# Side-chain replacements in a nanobody against a STAS domain-containing protein

The target was a STAS domain-containing protein from Archaea.

Target sequence: MEIEEKSVGNVEILSLNGRLDAYLSNGVERSINALIDKGSVRIVANFDGVEYISSSGLRVMLASLKRLKKVQGDIKLACLKPYVKEVFDIAGFTQLFEIYEREEEAVNSFKGKKL

Starting nanobody sequence: ELQLVESGGGLVQAGGSLTVSCAASGFIYDDYVWGWSRQAPGKERELVAGILDDENKNYADTVKGRFTISRDNAKNTLYLQMNSLKPEDTAMYYCARAVMFPGEGYPRSYWGQGTQVTVSG

This is the structural model for those sequences.
């Protein structure tokens, strides 16, 4: 399953599996757009299953962030492999996205505090 | 073998302008991601600006409005125009590029040796 969706509270989690090429990127974009259309604006993208990201993948992530910011939402990233994160670094994305080591940290960041 | 060579660094007065360049040579793969990073003495390397193959540009907050990244695909050269320079912009400026090799499952990153920019005053 290339894209798995789940919810934790009011946070939507997209678990991405495989190569974030043009094909998977279109699927990610459609999933995010559908979530936004339903009013879901707190999204975590889990990259644990992602070994590769293309320029198409980078563009979809950026477009999704911009779209979410317009509705006071956000998309946060988790579990990036080091070489994928370096691509994000070179592209300037680490200044734009909140990136977490673990999925639960990204989810909890939408809560703003521990209880 | 992709090689990146920075040039154009130097000494400049605070408030001044400077353009640094990064020439890519050797075996060239499909365009992917190109960017500038910098490292001041005793500090970690930090992002300055990145550019995608569709000309989408991203900047560190500390340089937004002052720096402009661009690429000339015909010359295989990346540029960084730096305006309103400050002493805190003093650093070694590195060019980096991520490329995809045919048949490989991961991108590779290449880094230049850097060009020194020193802002006095």
């Amino acid at each position: 399953m290339e894209i798995e969706e789940k919810s934790v509270g009011n946070v939507e989690i997209l678990s991405l599996n495989g190569r974030l090429d043009a094909y998977l990127s279109n699927g990610v974009e459609r999933s995010i757009n559908a979530l936004i259309d339903k009013g879901s604006v707190r999204i975590v993208a889990n990259f644990d299953g992602v070994e590769y990201i293309s320029s198409s993948g980078l563009r979809v992530m950026l477009a999704s962030l911009k779209r979410l910011k317009k509705v006071q939402g956000d998309i946060k990233l988790a579990c990036l492999k080091p070489y994928v994160k370096e691509v994000f670094d070179i592209a300037g994305f680490t200044q734009l996205f909140e990136i977490y080591e673990r999925e639960e940290e990204a989810v909890n960041s939408f809560k703003g505090k521990k209880l | 073998e992709l090689q990146l060579v920075e040039s154009g660094g130097g000494l400049v007065q605070a408030g001044g302008s400077l353009t640094v360049s990064c020439a890519a040579s050797g075996f060239i793969y499909d365009d992917y991601v190109w960017g500038w990073s910098r490292q001041a003495p005793g500090k970690e390397r930090e992002l300055v600006a990145g550019i995608l193959d569709d000309e989408n540009k991203n900047y560190a907050d500390t340089v937004k409005g002052r720096f402009t990244i661009s690429r000339d695909n015909a010359k295989n050269t990346l540029y960084l125009q730096m305006n309103s320079l400050k002493p805190e912009d003093t650093a070694m400026y590195y060019c980096a590029r991520a490329v995809m090799f045919p048949g490989e499952g991961y991108p590779r990153s290449y880094w230049g040796q850097g060009t020194q920019v020193t802002v006095s005053g």

All structures and outcomes below were predicted by computation, and none was measured in an experiment.

## Asn58 to His

In the first step, the binder's CDR2 residue Asn58 became His. The asparagine had hydrogen-bonded to the backbone of target Ala91 and rested against Gly92, Phe93 and Leu96. The replacement was predicted to be harmful, so the starting design remained the incumbent. Histidine touched target Leu62, Phe93 and Leu96 but lacked the hydrogen bond, suggesting that the amide suited this stretch of backbone better than a ring.

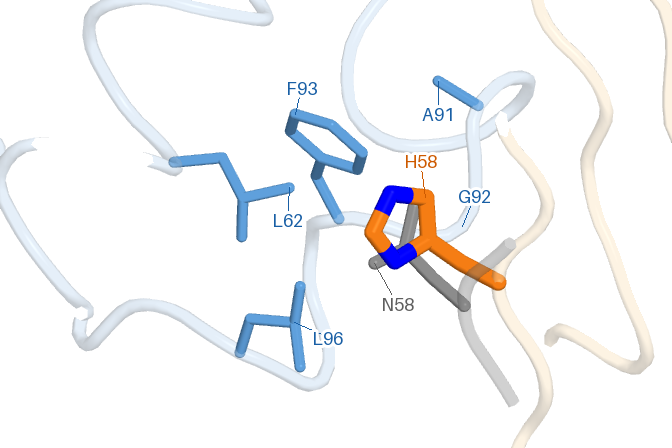
Binder Asn58 (gray, old) and its His replacement (orange, new), with target Leu62, Ala91, Gly92, Phe93 and Leu96 (blue). These views use one predicted model apiece and draw its polar contacts as dashes; the text follows the consensus of the predictions, so the two can differ.

## Val33 to Ala and Asp53 to Glu

Binder Val33, in CDR1 against target Ile90 and Ala91, became Ala. Binder Asp53, which hydrogen-bonded to target Ser55 and formed a salt bridge with Arg59, became Glu. The pair was predicted to be harmless but brought no gain and was dropped. Alanine kept both hydrophobic contacts, while glutamate lost the salt bridge and only grazed Ser55. New CDR3 contacts may have compensated.

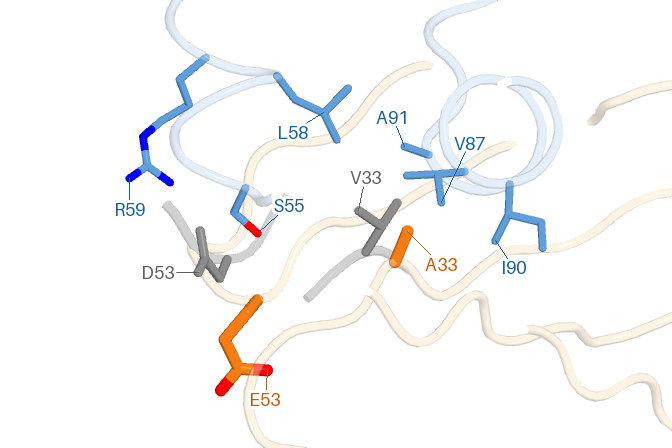
Val33 to Ala and Asp53 to Glu, with target Ser55, Arg59, Ile90 and Ala91.

## Met100 to Gly and Tyr106 to Val

In CDR3, Met100, which lay against target Tyr52, became Gly, and Tyr106, against target Tyr83, became Val. The predicted effect was neutral, and the incumbent stayed. Glycine scarcely reached Tyr52 and valine found no lasting partner, so neither original side chain appeared essential.

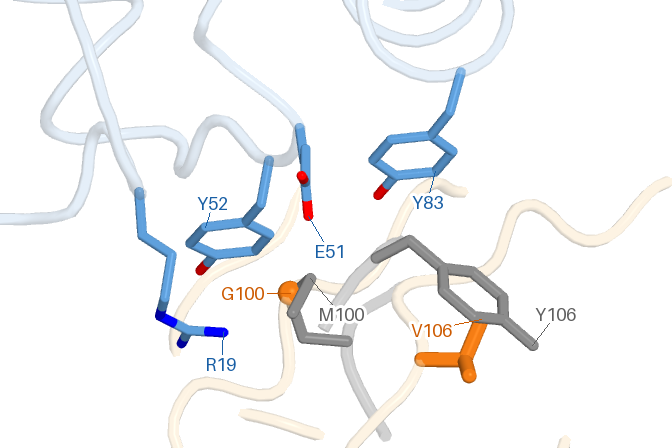
Met100 to Gly and Tyr106 to Val, with target Tyr52 and Tyr83.

## Tyr32 to Arg and Ala96 to Val

Binder Tyr32, a CDR1 residue without a stable target contact, became Arg, while Ala96, in CDR3 against target Ile90, became Val. This step was predicted to be harmful and was discarded. The complex could not be modelled reliably. Valine may have crowded Ile90, but either replacement could have been responsible.

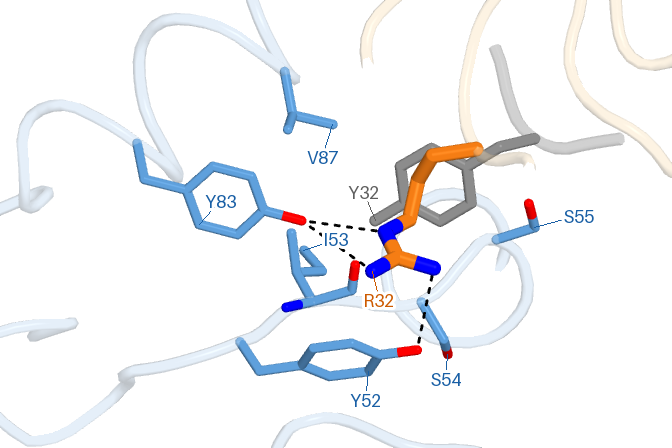
Tyr32 to Arg, with target Tyr52, Ile53, Ser54 and Val87.

## Trp34 to Ser

Trp34 in CDR1, which only brushed target Ile90, became Ser. This was predicted to be helpful, and the variant became the incumbent. Serine was equally marginal to the interface, but binder Ala98, Tyr106 and Pro107 gained contacts with target Ile90, Glu51 and Tyr52, respectively. Removing the rigid indole may have let CDR3 settle against the target.

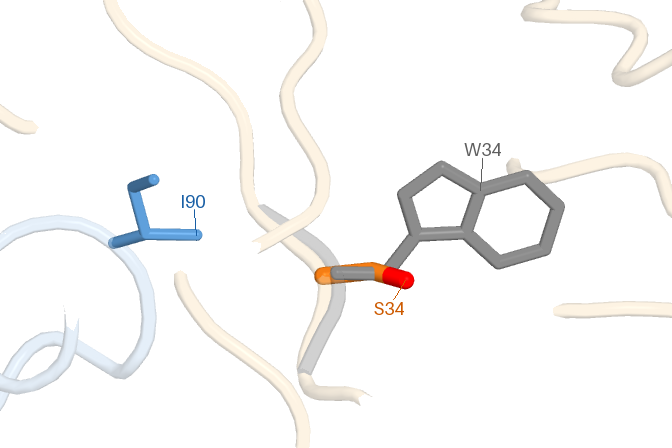
Trp34 to Ser, with target Ile90.

## Val33 to Tyr

Binder Val33, seated against target Ile90 and Ala91, was changed to Tyr. The replacement was predicted to be very harmful and was rejected. No dependable arrangement of the two chains emerged, plausibly because a site that accepted valine or alanine had no room for an aromatic ring.

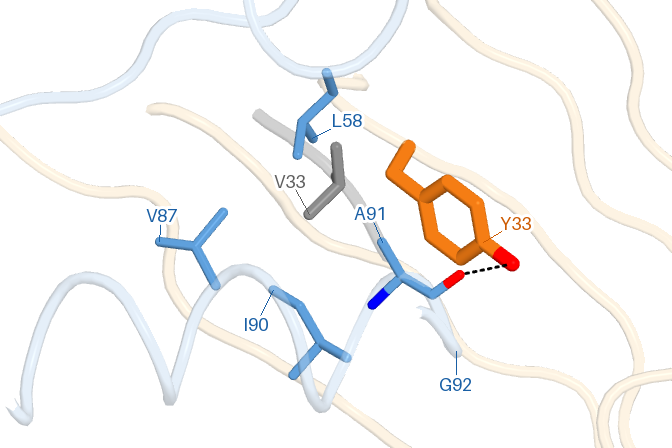
Val33 to Tyr, with target Leu58, Ile90 and Ala91.

## Asp31 to Gly and Asn58 to Arg

Asp31 in CDR1, hydrogen-bonded to target Ser55, became Gly. Binder Asn58, which bonded to the backbone of target Ala91 and touched Gly92, became Arg. Together they were predicted to be harmful and were not kept. Glycine lost Ser55, and arginine bonded to the Gly92 backbone instead. Loss of the Ala91 bond echoed the histidine result, although the two replacements could not be judged separately.

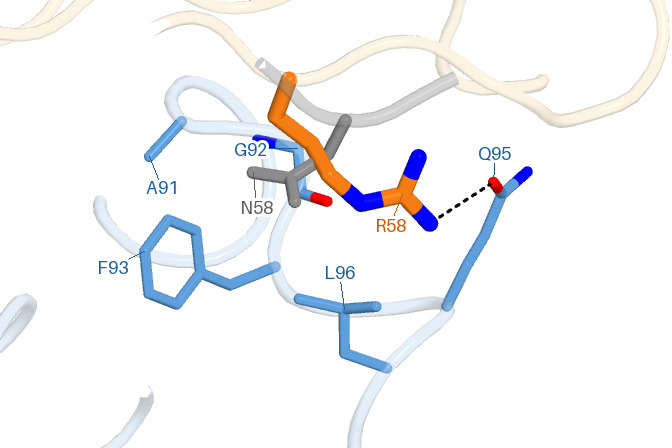
Asn58 to Arg, with target Ala91, Gly92 and Leu96.

## Tyr106 to Arg and Pro107 to Val

Binder Tyr106, which hydrogen-bonded to target Glu51 and touched Tyr83, became Arg. Its CDR3 neighbour Pro107, against target Tyr52 and Val87, became Val. The step was predicted to be helpful, and both replacements were carried forward. Arginine only skimmed Tyr52, whereas valine contacted Tyr52, Tyr83 and Val87 together. A branched hydrophobic side chain probably suited that patch, though its contribution was not isolated.

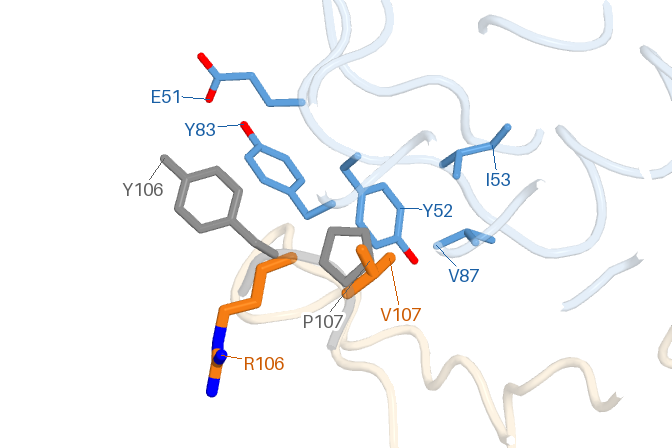
Tyr106 to Arg and Pro107 to Val, with target Glu51, Tyr52, Tyr83 and Val87.

## Ser34 to Thr

Binder Ser34, in faint contact with target Ile90, became Thr. The change was predicted to be harmless, without displacing the incumbent. Threonine was just as peripheral, so its extra methyl group apparently added nothing.

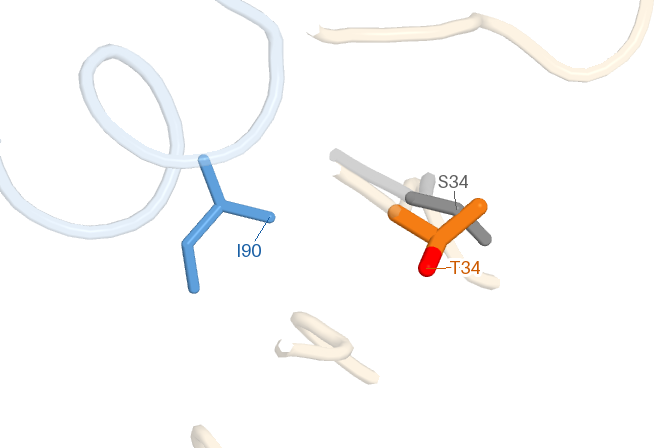
Ser34 to Thr, with target Ile90.

## Ser34 to Arg and Glu104 to Leu

The same serine near target Ile90 became Arg, and CDR3 Glu104, which had no consistent target partner, became Leu. The prediction was neutral, and neither was retained. Both new residues stayed largely clear of the target. Tolerance of arginine suggested that the earlier gain at position 34 reflected removal of tryptophan more than a need for smallness.

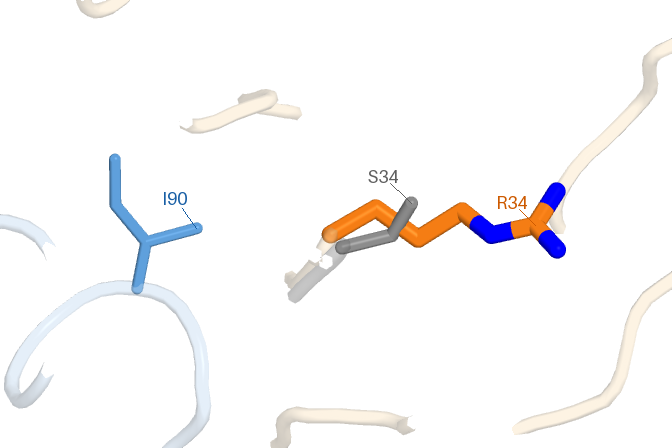
Ser34 to Arg, with target Ile90.

## Phe101 to Gln and Pro102 to Val

In CDR3, Phe101, which grazed target Tyr52, became Gln, and Pro102, whose backbone hydrogen-bonded to target Arg19, became Val. Predicted to be harmful, the pair was set aside. Glutamine lay more closely against Tyr52, but the Arg19 bond disappeared. Proline's ring may have held the loop in a shape that presented this bond.

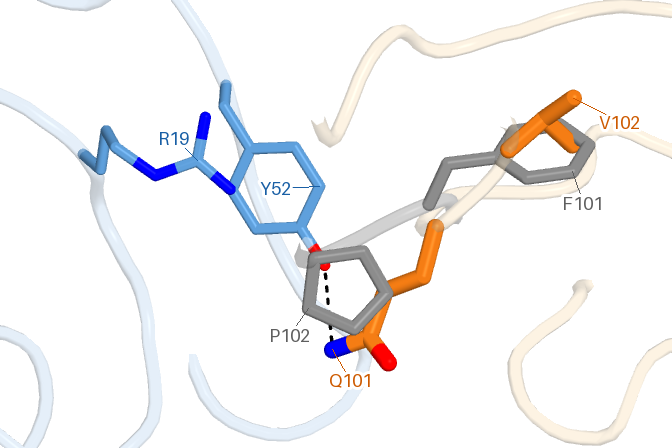
Phe101 to Gln and Pro102 to Val, with target Arg19 and Tyr52.

## Gly50 to Leu

Gly50 in CDR2, just within reach of target Ile90, Ala91 and Gly92, became Leu. This was predicted to be severely harmful, and the incumbent stood. The binder could no longer be placed with confidence. Having no side chain, glycine probably allowed a close approach that leucine blocked.

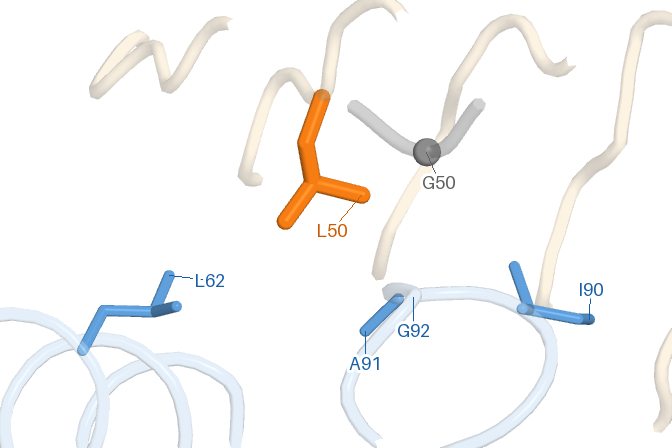
Gly50 to Leu, with target Leu62, Ile90, Ala91 and Gly92.

## Val33 to Ile and Val107 to Ala

Binder Val33, then touching target Ala91, became Ile, and binder Val107, against target Tyr52, Tyr83 and Val87, became Ala. The combination was predicted to be harmful and was dropped. Isoleucine added contacts with target Leu58 and Ile90, but alanine largely withdrew from its patch. That lost packing was a plausible cause, although crowding at position 33 could not be excluded.

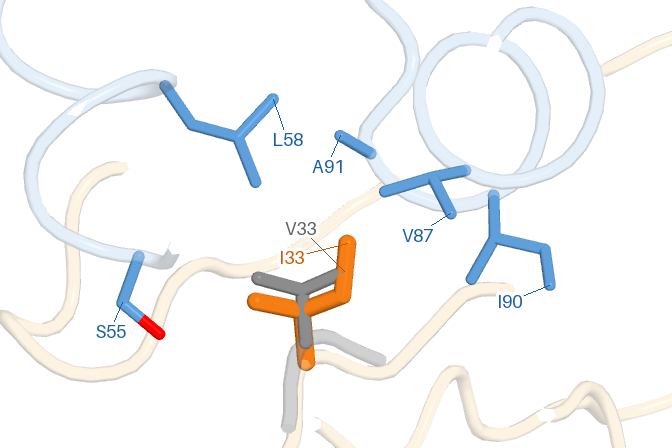
Val33 to Ile, with target Leu58, Ile90 and Ala91.

## Phe101 to Met

Binder Phe101, at the edge of target Tyr52, became Met. This was predicted to be harmless but no improvement, so phenylalanine stayed. Methionine made the same glancing contact, implying that an aromatic ring was unnecessary here.

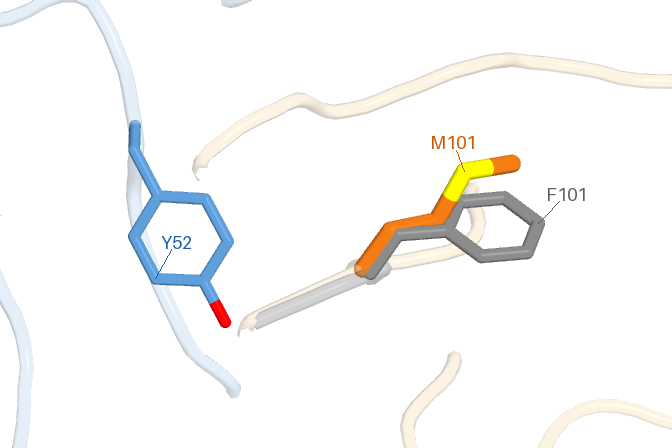
Phe101 to Met, with target Tyr52.

## Asp53 to Asn and Arg106 to Leu

Binder Asp53, salt-bridged to target Arg59, became Asn, and binder Arg106, lightly touching target Tyr52, became Leu. A neutral prediction left the incumbent in place. Leucine stayed marginal, and asparagine gave up the salt bridge, which again appeared dispensable.

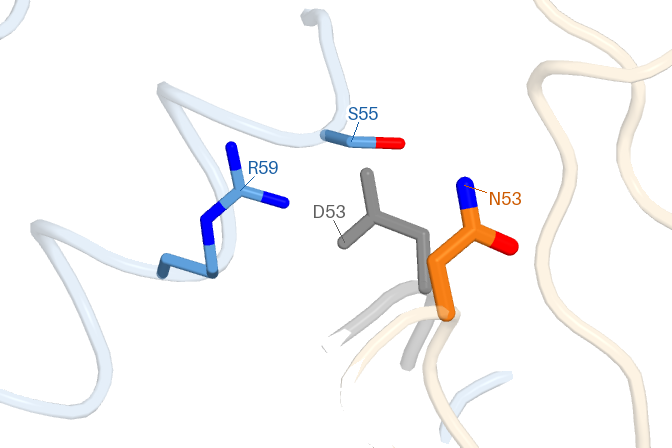
Asp53 to Asn, with target Ser55 and Arg59.

## Arg97 to Met and Ser109 to Tyr

In CDR3, Arg97, which brushed target Ile90, became Met, and Ser109, hydrogen-bonded to target Glu86, became Tyr. The step was predicted to be harmful and was not adopted. Methionine remained peripheral. Tyrosine bonded to the backbone of target Tyr83 and covered Glu86, Val87 and Ile90, but Glu86 lost its hydrogen bonds to binder positions 109 and 111. Depriving the carboxylate of these partners may have outweighed the added packing.

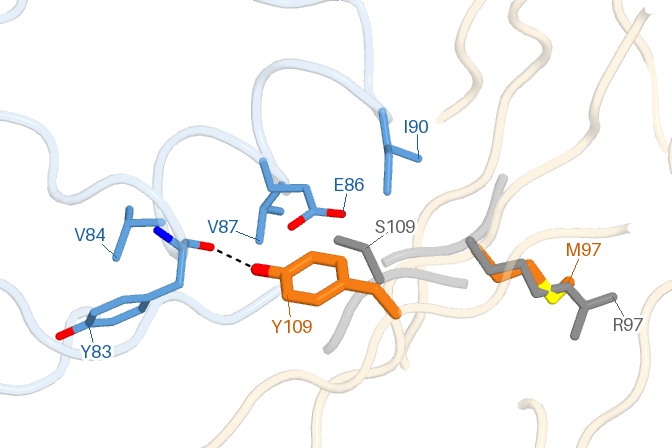
Arg97 to Met and Ser109 to Tyr, with target Tyr83, Glu86, Val87 and Ile90.

## Asp54 to Glu and Phe101 to Asp

Asp54 in CDR2, against target Arg59, became Glu, and binder Phe101, still grazing target Tyr52, became Asp. The pair was predicted to be helpful and gave a new incumbent. Glutamate had no lasting target contact, and aspartate hardly reached Tyr52. Elsewhere, binder Asp31 gained a hydrogen bond to the backbone of target Ser55, and binder Val33 regained target Ile90. The replaced residues' own contacts did not explain the gain.

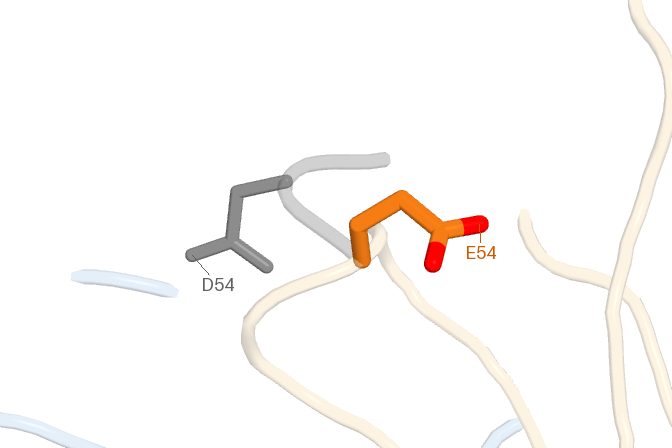
Asp54 to Glu, with the old binder overlaid on the new pose and no target residue near enough to draw.

## The resulting design

The best design carried Trp34 to Ser, Asp54 to Glu, Phe101 to Asp, Tyr106 to Arg and Pro107 to Val. Its interface was modelled confidently and predicted to be far better than the starting one.

Final sequence: ELQLVESGGGLVQAGGSLTVSCAASGFIYDDYVSGWSRQAPGKERELVAGILDEENKNYADTVKGRFTISRDNAKNTLYLQMNSLKPEDTAMYYCARAVMDPGEGRVRSYWGQGTQVTVSG

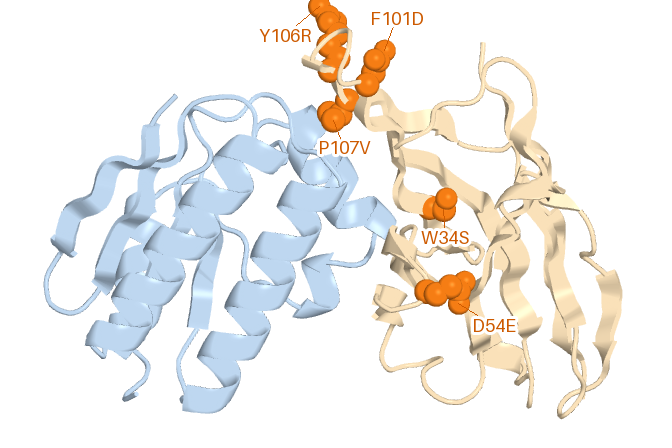
The final complex, with the target pale blue, the binder pale orange and the replaced side chains as orange spheres.

## What the predictions favored

The predictions favored compact binder residues around target Ile90 and Ala91: Gly50, Ala96, and valine or alanine at 33. Beside them, the hydrophobic binder Val107 covered target Tyr83 and Val87. The favored hydrogen bonds joined the amide of binder Asn58 to the target's Ala91 backbone, binder Ser109 and Trp111 to target Glu86, binder Asp31 to target Ser55, and the binder's Pro102 backbone to target Arg19. Several of these preferences rested on paired replacements.

Binder positions 53, 101 and 106 accepted varied side chains, and position 34 did equally well with serine, threonine or arginine. The clearest things to avoid were tyrosine at 33 and leucine at 50, followed by tryptophan at 34 and replacements that gave up the hydrogen bonds to target Ala91 or Glu86.